Scientist: What surface does the binder cover on this nitroreductase family deazaflavin-dependent oxidoreductase from a Chloroflexota bacterium?

The target is: MVYKKPGMLTKKMNSFLGWLAARGIGPKRLVRLEHKGRTSGDVHTTAVNWTEHNGQRYLVSPRGETQWVRNVRADGGRAVLRRGGNAESVRLEDIPEERRAAIIKQYVGDYKIVKGEFGLEPDDSIEQYQGIAANHPTFQIHAQ

The starting minibinder is: MSKRELLEEFFSLMAYMQDGLKQFGRRAENNPKERKEYEEALDVFLDMRDDMEEFKKEVEKDQ

Co-folded model of the target and the binder:
């Protein structure tokens, strides 16, 4: 049996979760992010969870500058958030490092399953979150 | 992030995906197109489960 790297398994799981979200299955904040490939121009998809902080919606990348982060940055932040029969065209505003800490802390509190990707606990200090903010691209979701 | 922590994340995601497949399977009972999609999704899920089992063996070897 051919051994497969953990990175490929992560991609397969995220794709599968996005497939479920596009059919309206799973928690309400799990959505399929649809975005244009920066090289191919093809539509790529992955699963993301949005978090809410001070009445605004955000995406946080637990694994850093992944493909979807690079693609949305290259396409002016344009993307679609799909859940069931609803497809929302959005603009993803790149949040500068100094404004990320509170948003990332909210995200880790909402999605404890991925806290290992941040190396922090939900109740760790805001200073600790600021210390890792550079590693975790964060975007505000604006409806178009 | 340690390999053990990643493995725990994978187990949690697998449980979530399995629950999602159960929901979709119930919906697909009355729709032949969705039933075919369900069968294909189940095959994909089982392949991922096999991949996770191989990763688990590597984690156990590497400590």

Colleague: Two binder helices cover a largely hydrophobic target helix, running from L9 to R23, along with nearby loop residues and a patch around I113 and E117. All structures and binding effects here are computed, not measured.

Scientist: What does F24M do in the binder's first helix?

Colleague: Predicted affinity decreases sharply. F24 lies against target W19, R23 and I25, while methionine keeps W19 and I25 but loses R23. A broad ring probably fills this site better than a flexible chain.

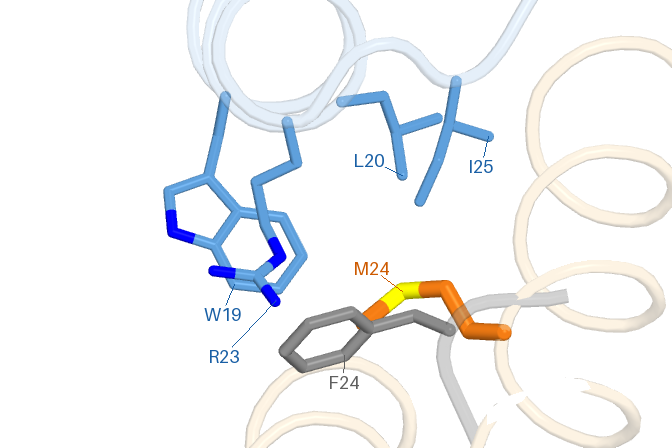
F24M beside target W19, L20, R23 and I25, with the old side chain gray, the new orange and target residues blue. The close-ups each come from a single predicted structure, whose polar contacts are dashed; the text goes by what most predictions agree on, which may be fewer bonds.

Scientist: And F24G with R27M?

Colleague: This mutant is predicted to bind far worse. Glycine hardly reaches target W19 and I25, and M27 trades a hydrogen bond to target R23's backbone for contact with I25. Binder E34 gains a salt bridge to R23, apparently too little compensation.

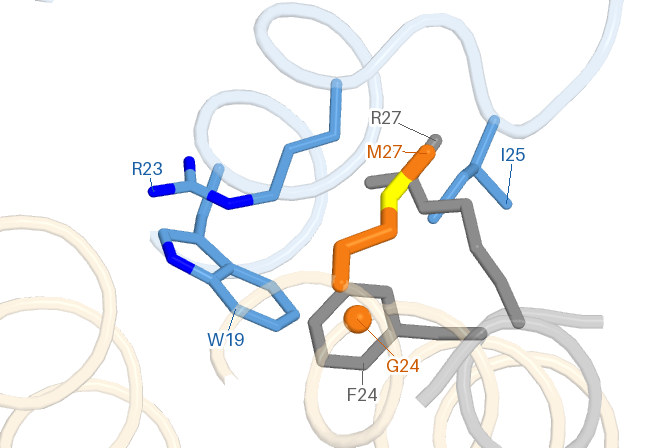
F24G and R27M with target W19, R23 and I25.

Scientist: What about D51E, in the second helix?

Colleague: Predicted affinity is essentially unchanged. Both acids touch target L9 and form a salt bridge with K12, whose flexibility may accommodate either length. The starting design remains the parent.

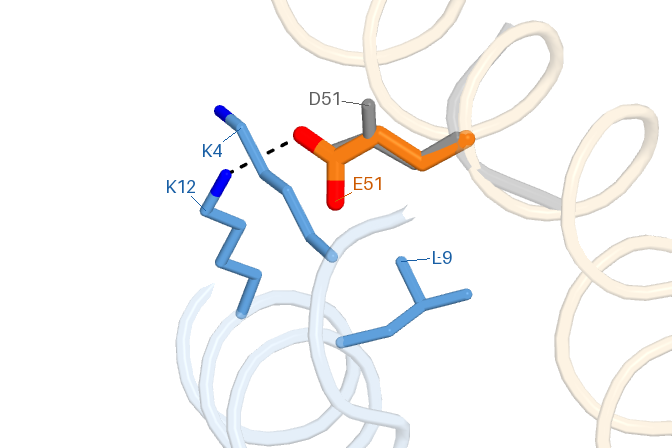
D51E with target K4, L9 and K12.

Scientist: How does E37L fare?

Colleague: It is much less likely to bind, by the model, and has no reliable placement on the target. Leucine cannot make E37's salt bridge to target R23, a plausible cause.

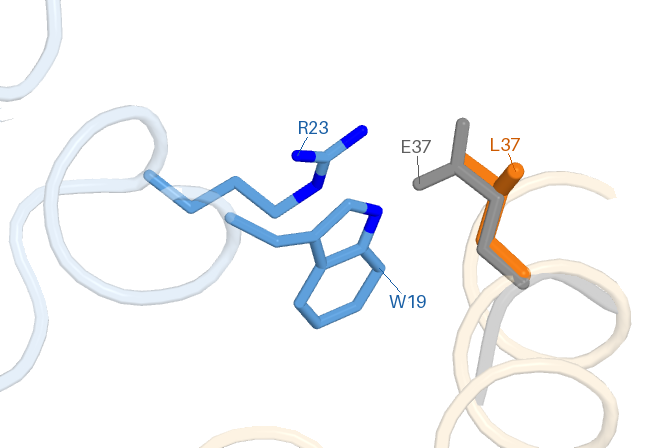
E37L overlaid on the parent's pose, with target W19 and R23.

Scientist: Suppose E9L and F24Y come together?

Colleague: The mutant is predicted to bind about as well as the parent. Binder L9 touches target I113 and removes a negative charge near E117, though binder L13 loses I113. Tyrosine keeps all of F24's partners, suggesting that either ring suits the site. Neither substitution is kept.

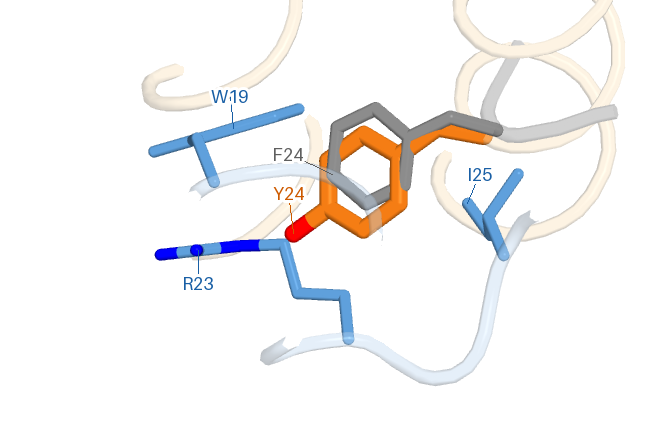
F24Y with target W19, R23 and I25.

Scientist: And E9F alone?

Colleague: Predicted affinity decreases. Phenylalanine also touches target I113 and removes the like charge near E117, so the contacts don't explain the decline. Relieving that apparent repulsion is not enough to help.

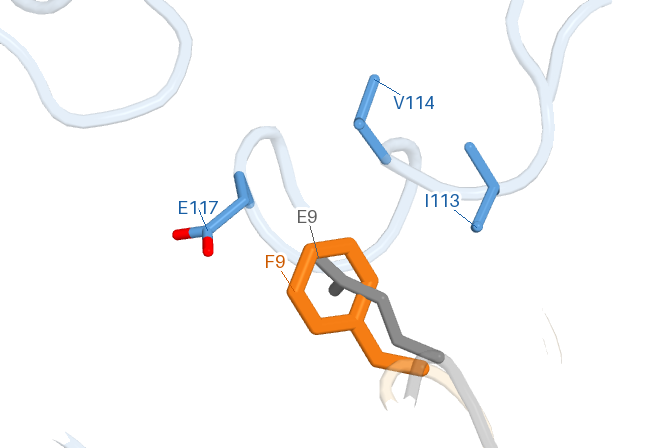
E9F with target I113, V114 and E117.

Scientist: What happens with E37N?

Colleague: The model makes binding much less likely. Short, neutral asparagine loses the salt bridge to target R23 and only grazes W19. Binder F24 also loses R23, so the glutamate may help position that arginine against the ring.

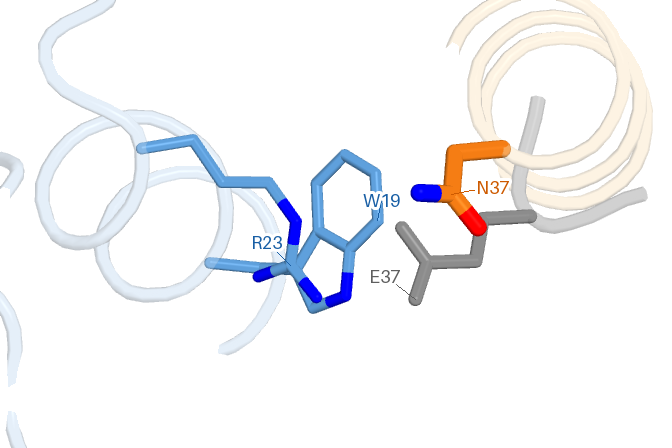
E37N with target W19 and R23.

Scientist: What does V44I change?

Colleague: The mutant is predicted to bind worse. Both side chains rest on target F16, so the contacts offer no clear reason. Extra hydrophobic bulk here brings no new partner.

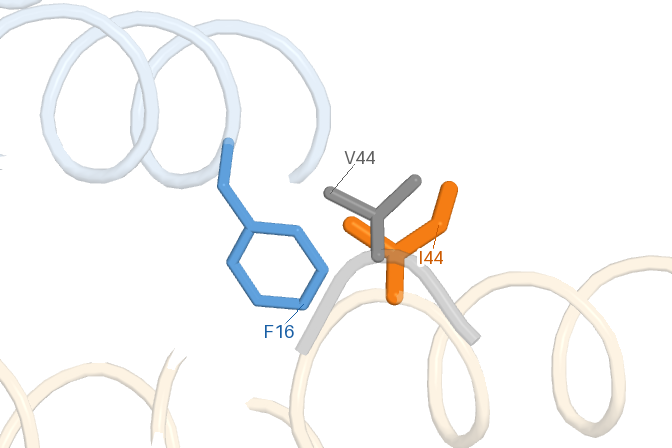
V44I with target F16.

Scientist: And Q23N?

Colleague: There is a large decrease in predicted affinity, with no dependable bound structure. Binder Q23 leans on target I25, and an amide one carbon shorter may not reach it, though that is a tentative explanation for so large an effect.

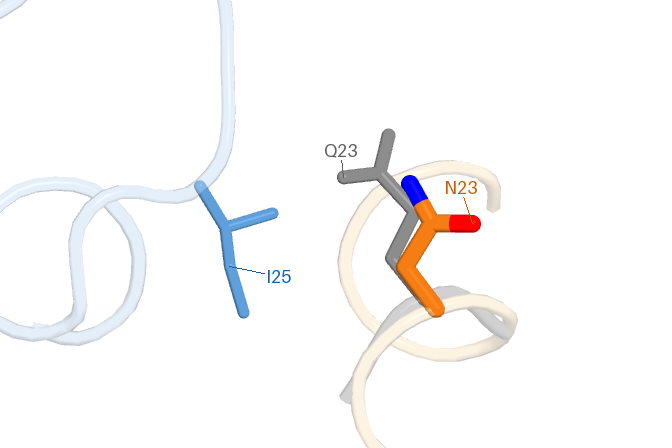
Q23N overlaid on the parent's pose, with target I25.

Scientist: How about M48P?

Colleague: Binding becomes far less likely, by the model, which cannot place the mutant with confidence. M48 spans target L9, K12, M13 and F16. Proline lacks that reach and, having no backbone NH, probably disrupts the second helix too.

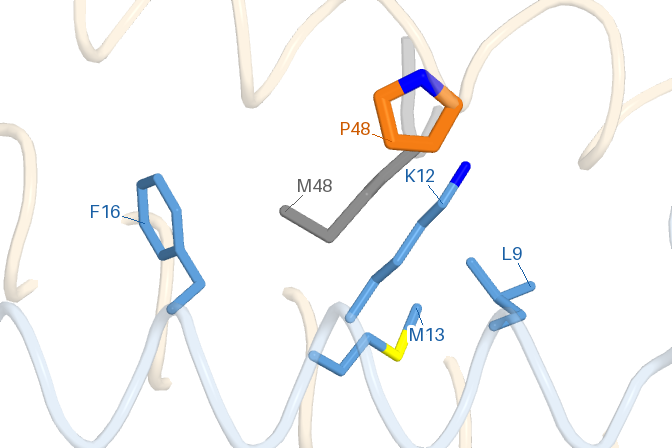
M48P overlaid on the parent's pose, with target L9, K12, M13 and F16.

Scientist: What comes of E9A with L21D?

Colleague: It is predicted to bind much worse, and its position is uncertain. Alanine removes the charge near target E117, while aspartate replaces a leucine that brushes target F16 and L20. Charge in that greasy setting could be costly, but the two effects aren't separable.

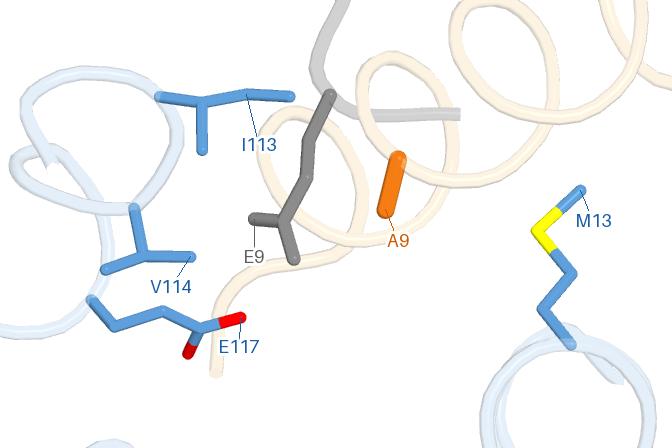
E9A overlaid on the parent's pose, with target M13, I113, V114 and E117.

Scientist: And E37D with E54M?

Colleague: Predicted affinity decreases steeply. D37 keeps the salt bridge to target R23 and touches W19, and M54 settles against target Y3. However, binder F24 loses R23 and F45 loses target F16. The shorter acid may shift the packing, though E54M could also contribute.

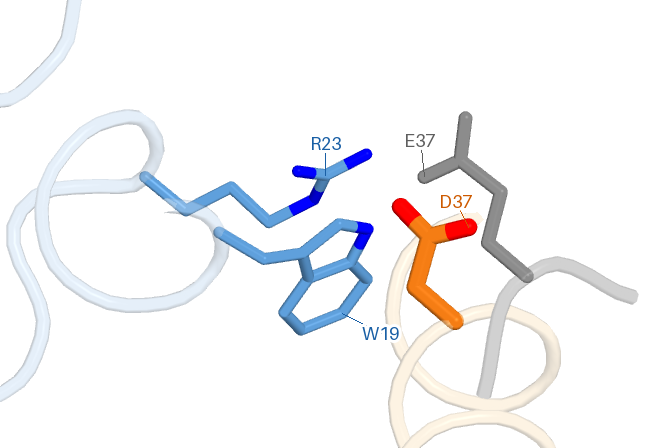
E37D with target W19 and R23.

Scientist: What does L13N do, in the first helix?

Colleague: Predicted affinity increases, and this mutant becomes the parent. Leucine touches target M13 and I113, whereas asparagine touches M13 and L17, and binder E9 now reaches target V114. No new hydrogen bond appears, so the gain may come from a closer fit.

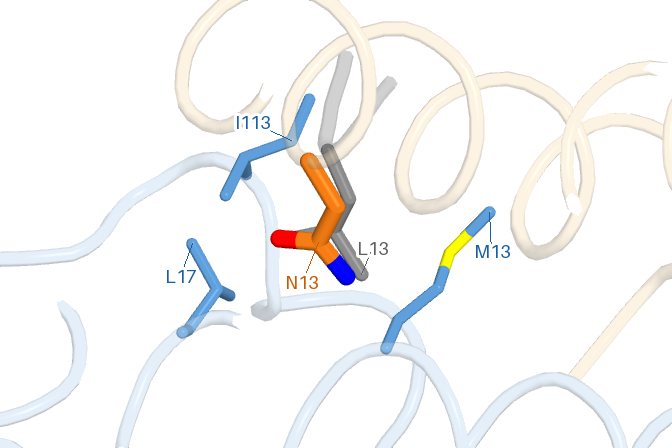
L13N with target M13, L17 and I113.

Scientist: And M17L on that parent?

Colleague: It is less likely to bind, by the model. Leucine keeps target M13, F16 and L17, but binder N13 loses L17 and E9 loses target V114 and E117. Although binder Y16 gains target L17 and L30, the branched chain seems to unsettle its neighbours.

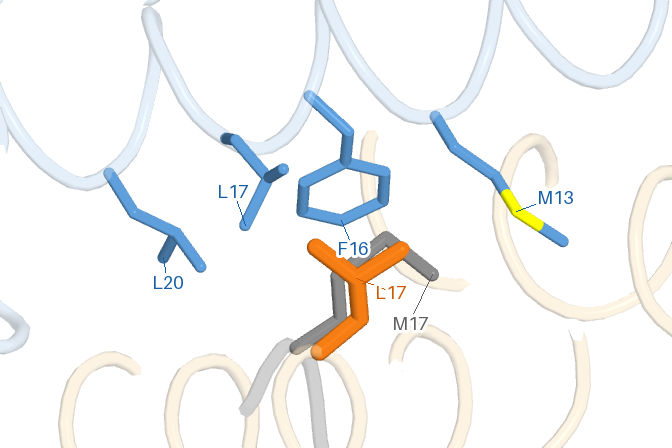
M17L with target M13, F16, L17 and L20.

Scientist: What about F10Y together with V44E?

Colleague: This mutant is predicted to bind better and becomes the parent, retaining L13N. Tyrosine keeps target L9, T10 and M13, gives up P6 and adds a hydrogen bond to T10. E44 still rests on target F16, presumably through its carbon stem. The hydrogen bond may help, but neither substitution can be credited alone.

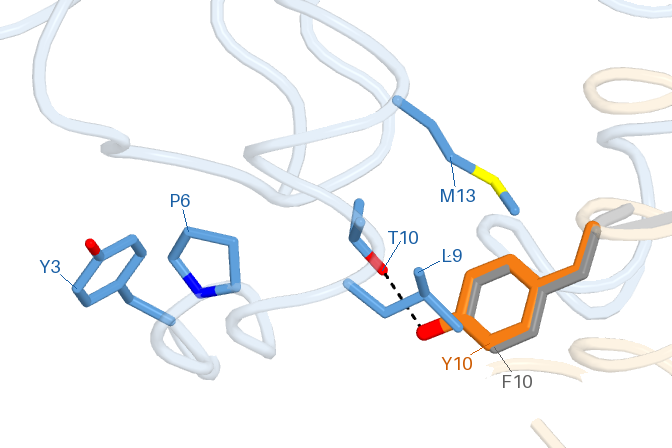
F10Y with target Y3, P6, L9, T10 and M13.

Scientist: How do K3Q and Q23E fare as a pair?

Colleague: Predicted affinity holds about level, so the parent stays. Binder position 3 has no lasting target contact either way. Glutamate touches target I25 as glutamine does, which, alongside Q23N, suggests that length matters more than charge.

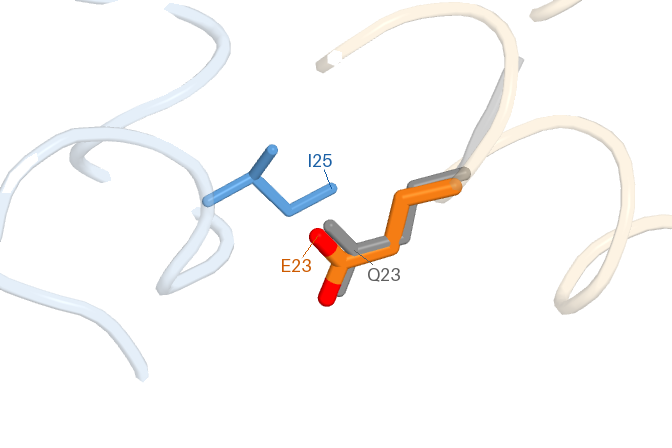
Q23E with target I25.

Scientist: And M1Y, at the binder's tip?

Colleague: The prediction is for worse binding. Tyrosine keeps target G116 and E117 and adds a hydrogen bond to E117, but binder E9 loses target V114 and E117, and L21 loses target F16. Those losses may outweigh the new bond.

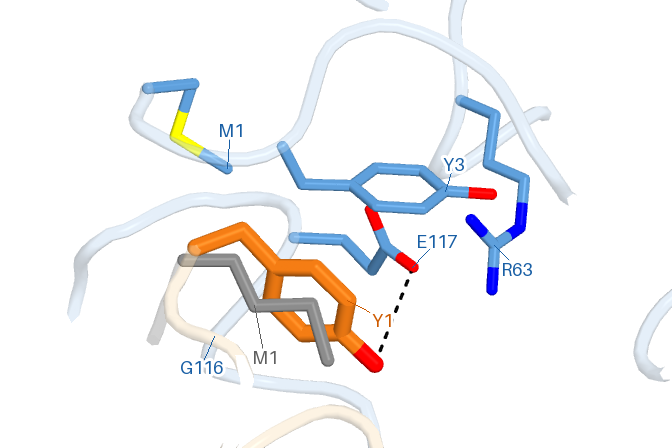
Binder M1Y with target M1, Y3, R63, G116 and E117.

Scientist: What does D51E do in this parent?

Colleague: It makes little difference to predicted affinity and is not kept. Contact with target L9 and the K12 salt bridge persist. The glutamate also reaches target K4, while binder L21 loses target F16.

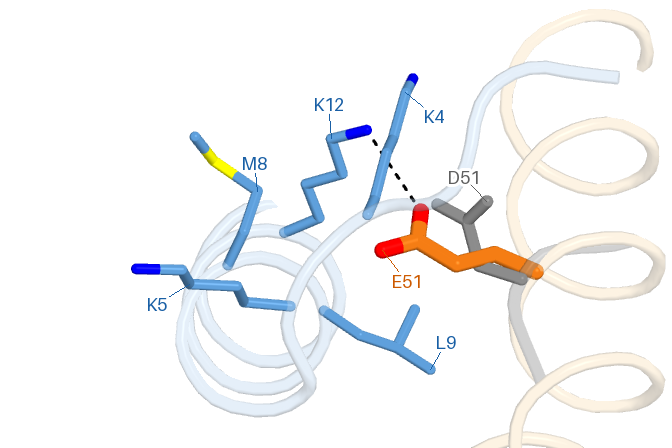
D51E with target K4, K5, M8, L9 and K12.

Scientist: And M14L with M17F?

Colleague: The mutant is predicted to bind far worse. Position 14 still touches target M13, and position 17 target M13, F16 and L17. Yet binder E9 and N13 lose the same contacts as with M17L. That hints at a need for methionine's flexibility at 17, though M14L may share the blame.

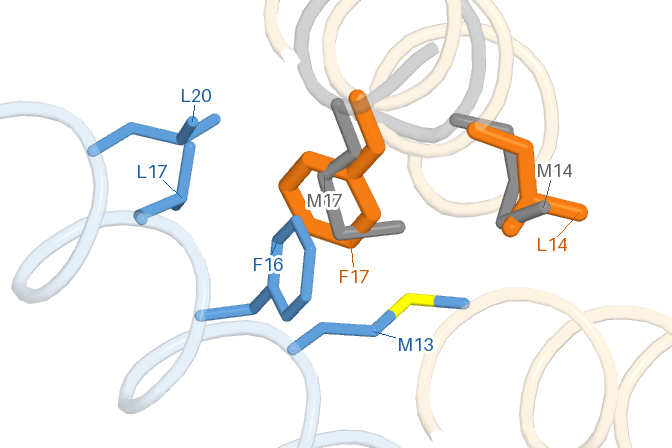
M14L and M17F with target M13, F16, L17 and L20.

Scientist: Which design is best overall?

Colleague: The one carrying L13N, F10Y and V44E. It is predicted to bind far better than the start, with a confidently modelled interface.

Its sequence is: MSKRELLEEYFSNMAYMQDGLKQFGRRAENNPKERKEYEEALDEFLDMRDDMEEFKKEVEKDQ

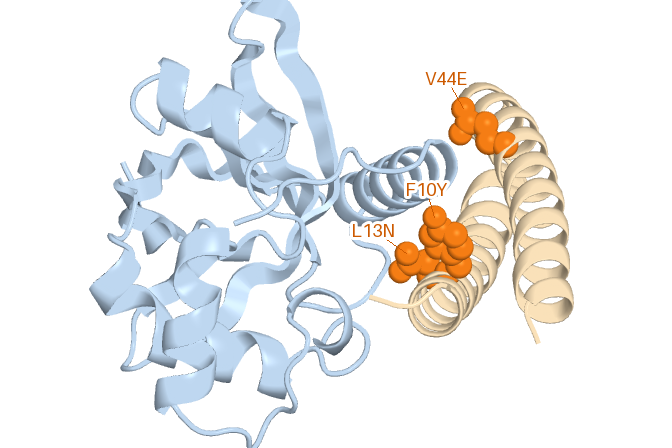
The final complex, with the target pale blue, the binder pale orange and side chains that differ from the start as orange spheres.

Scientist: So what does this target want from a binder?

Colleague: The predictions favor flexible hydrophobic side chains, binder M17 and M48, over target M13 and F16. Around target W19, R23 and I25, they favor an aromatic ring at binder 24, glutamate at 37 for the salt bridge, and a side chain of glutamine's length at 23. Either acid at 51 pairs with target K12. Asparagine is preferred to leucine at 13, and tyrosine at 10 is favored in combination with glutamate at 44.

They argue against shortening 23 or 37, removing the ring at 24, putting proline at 48 and, less certainly, placing charge at 21. Phenylalanine at 9, tyrosine at 1, leucine at 17 and isoleucine at 44 all lower predicted affinity, so added bulk or an extra hydrogen bond is best judged by what happens to the surrounding contacts.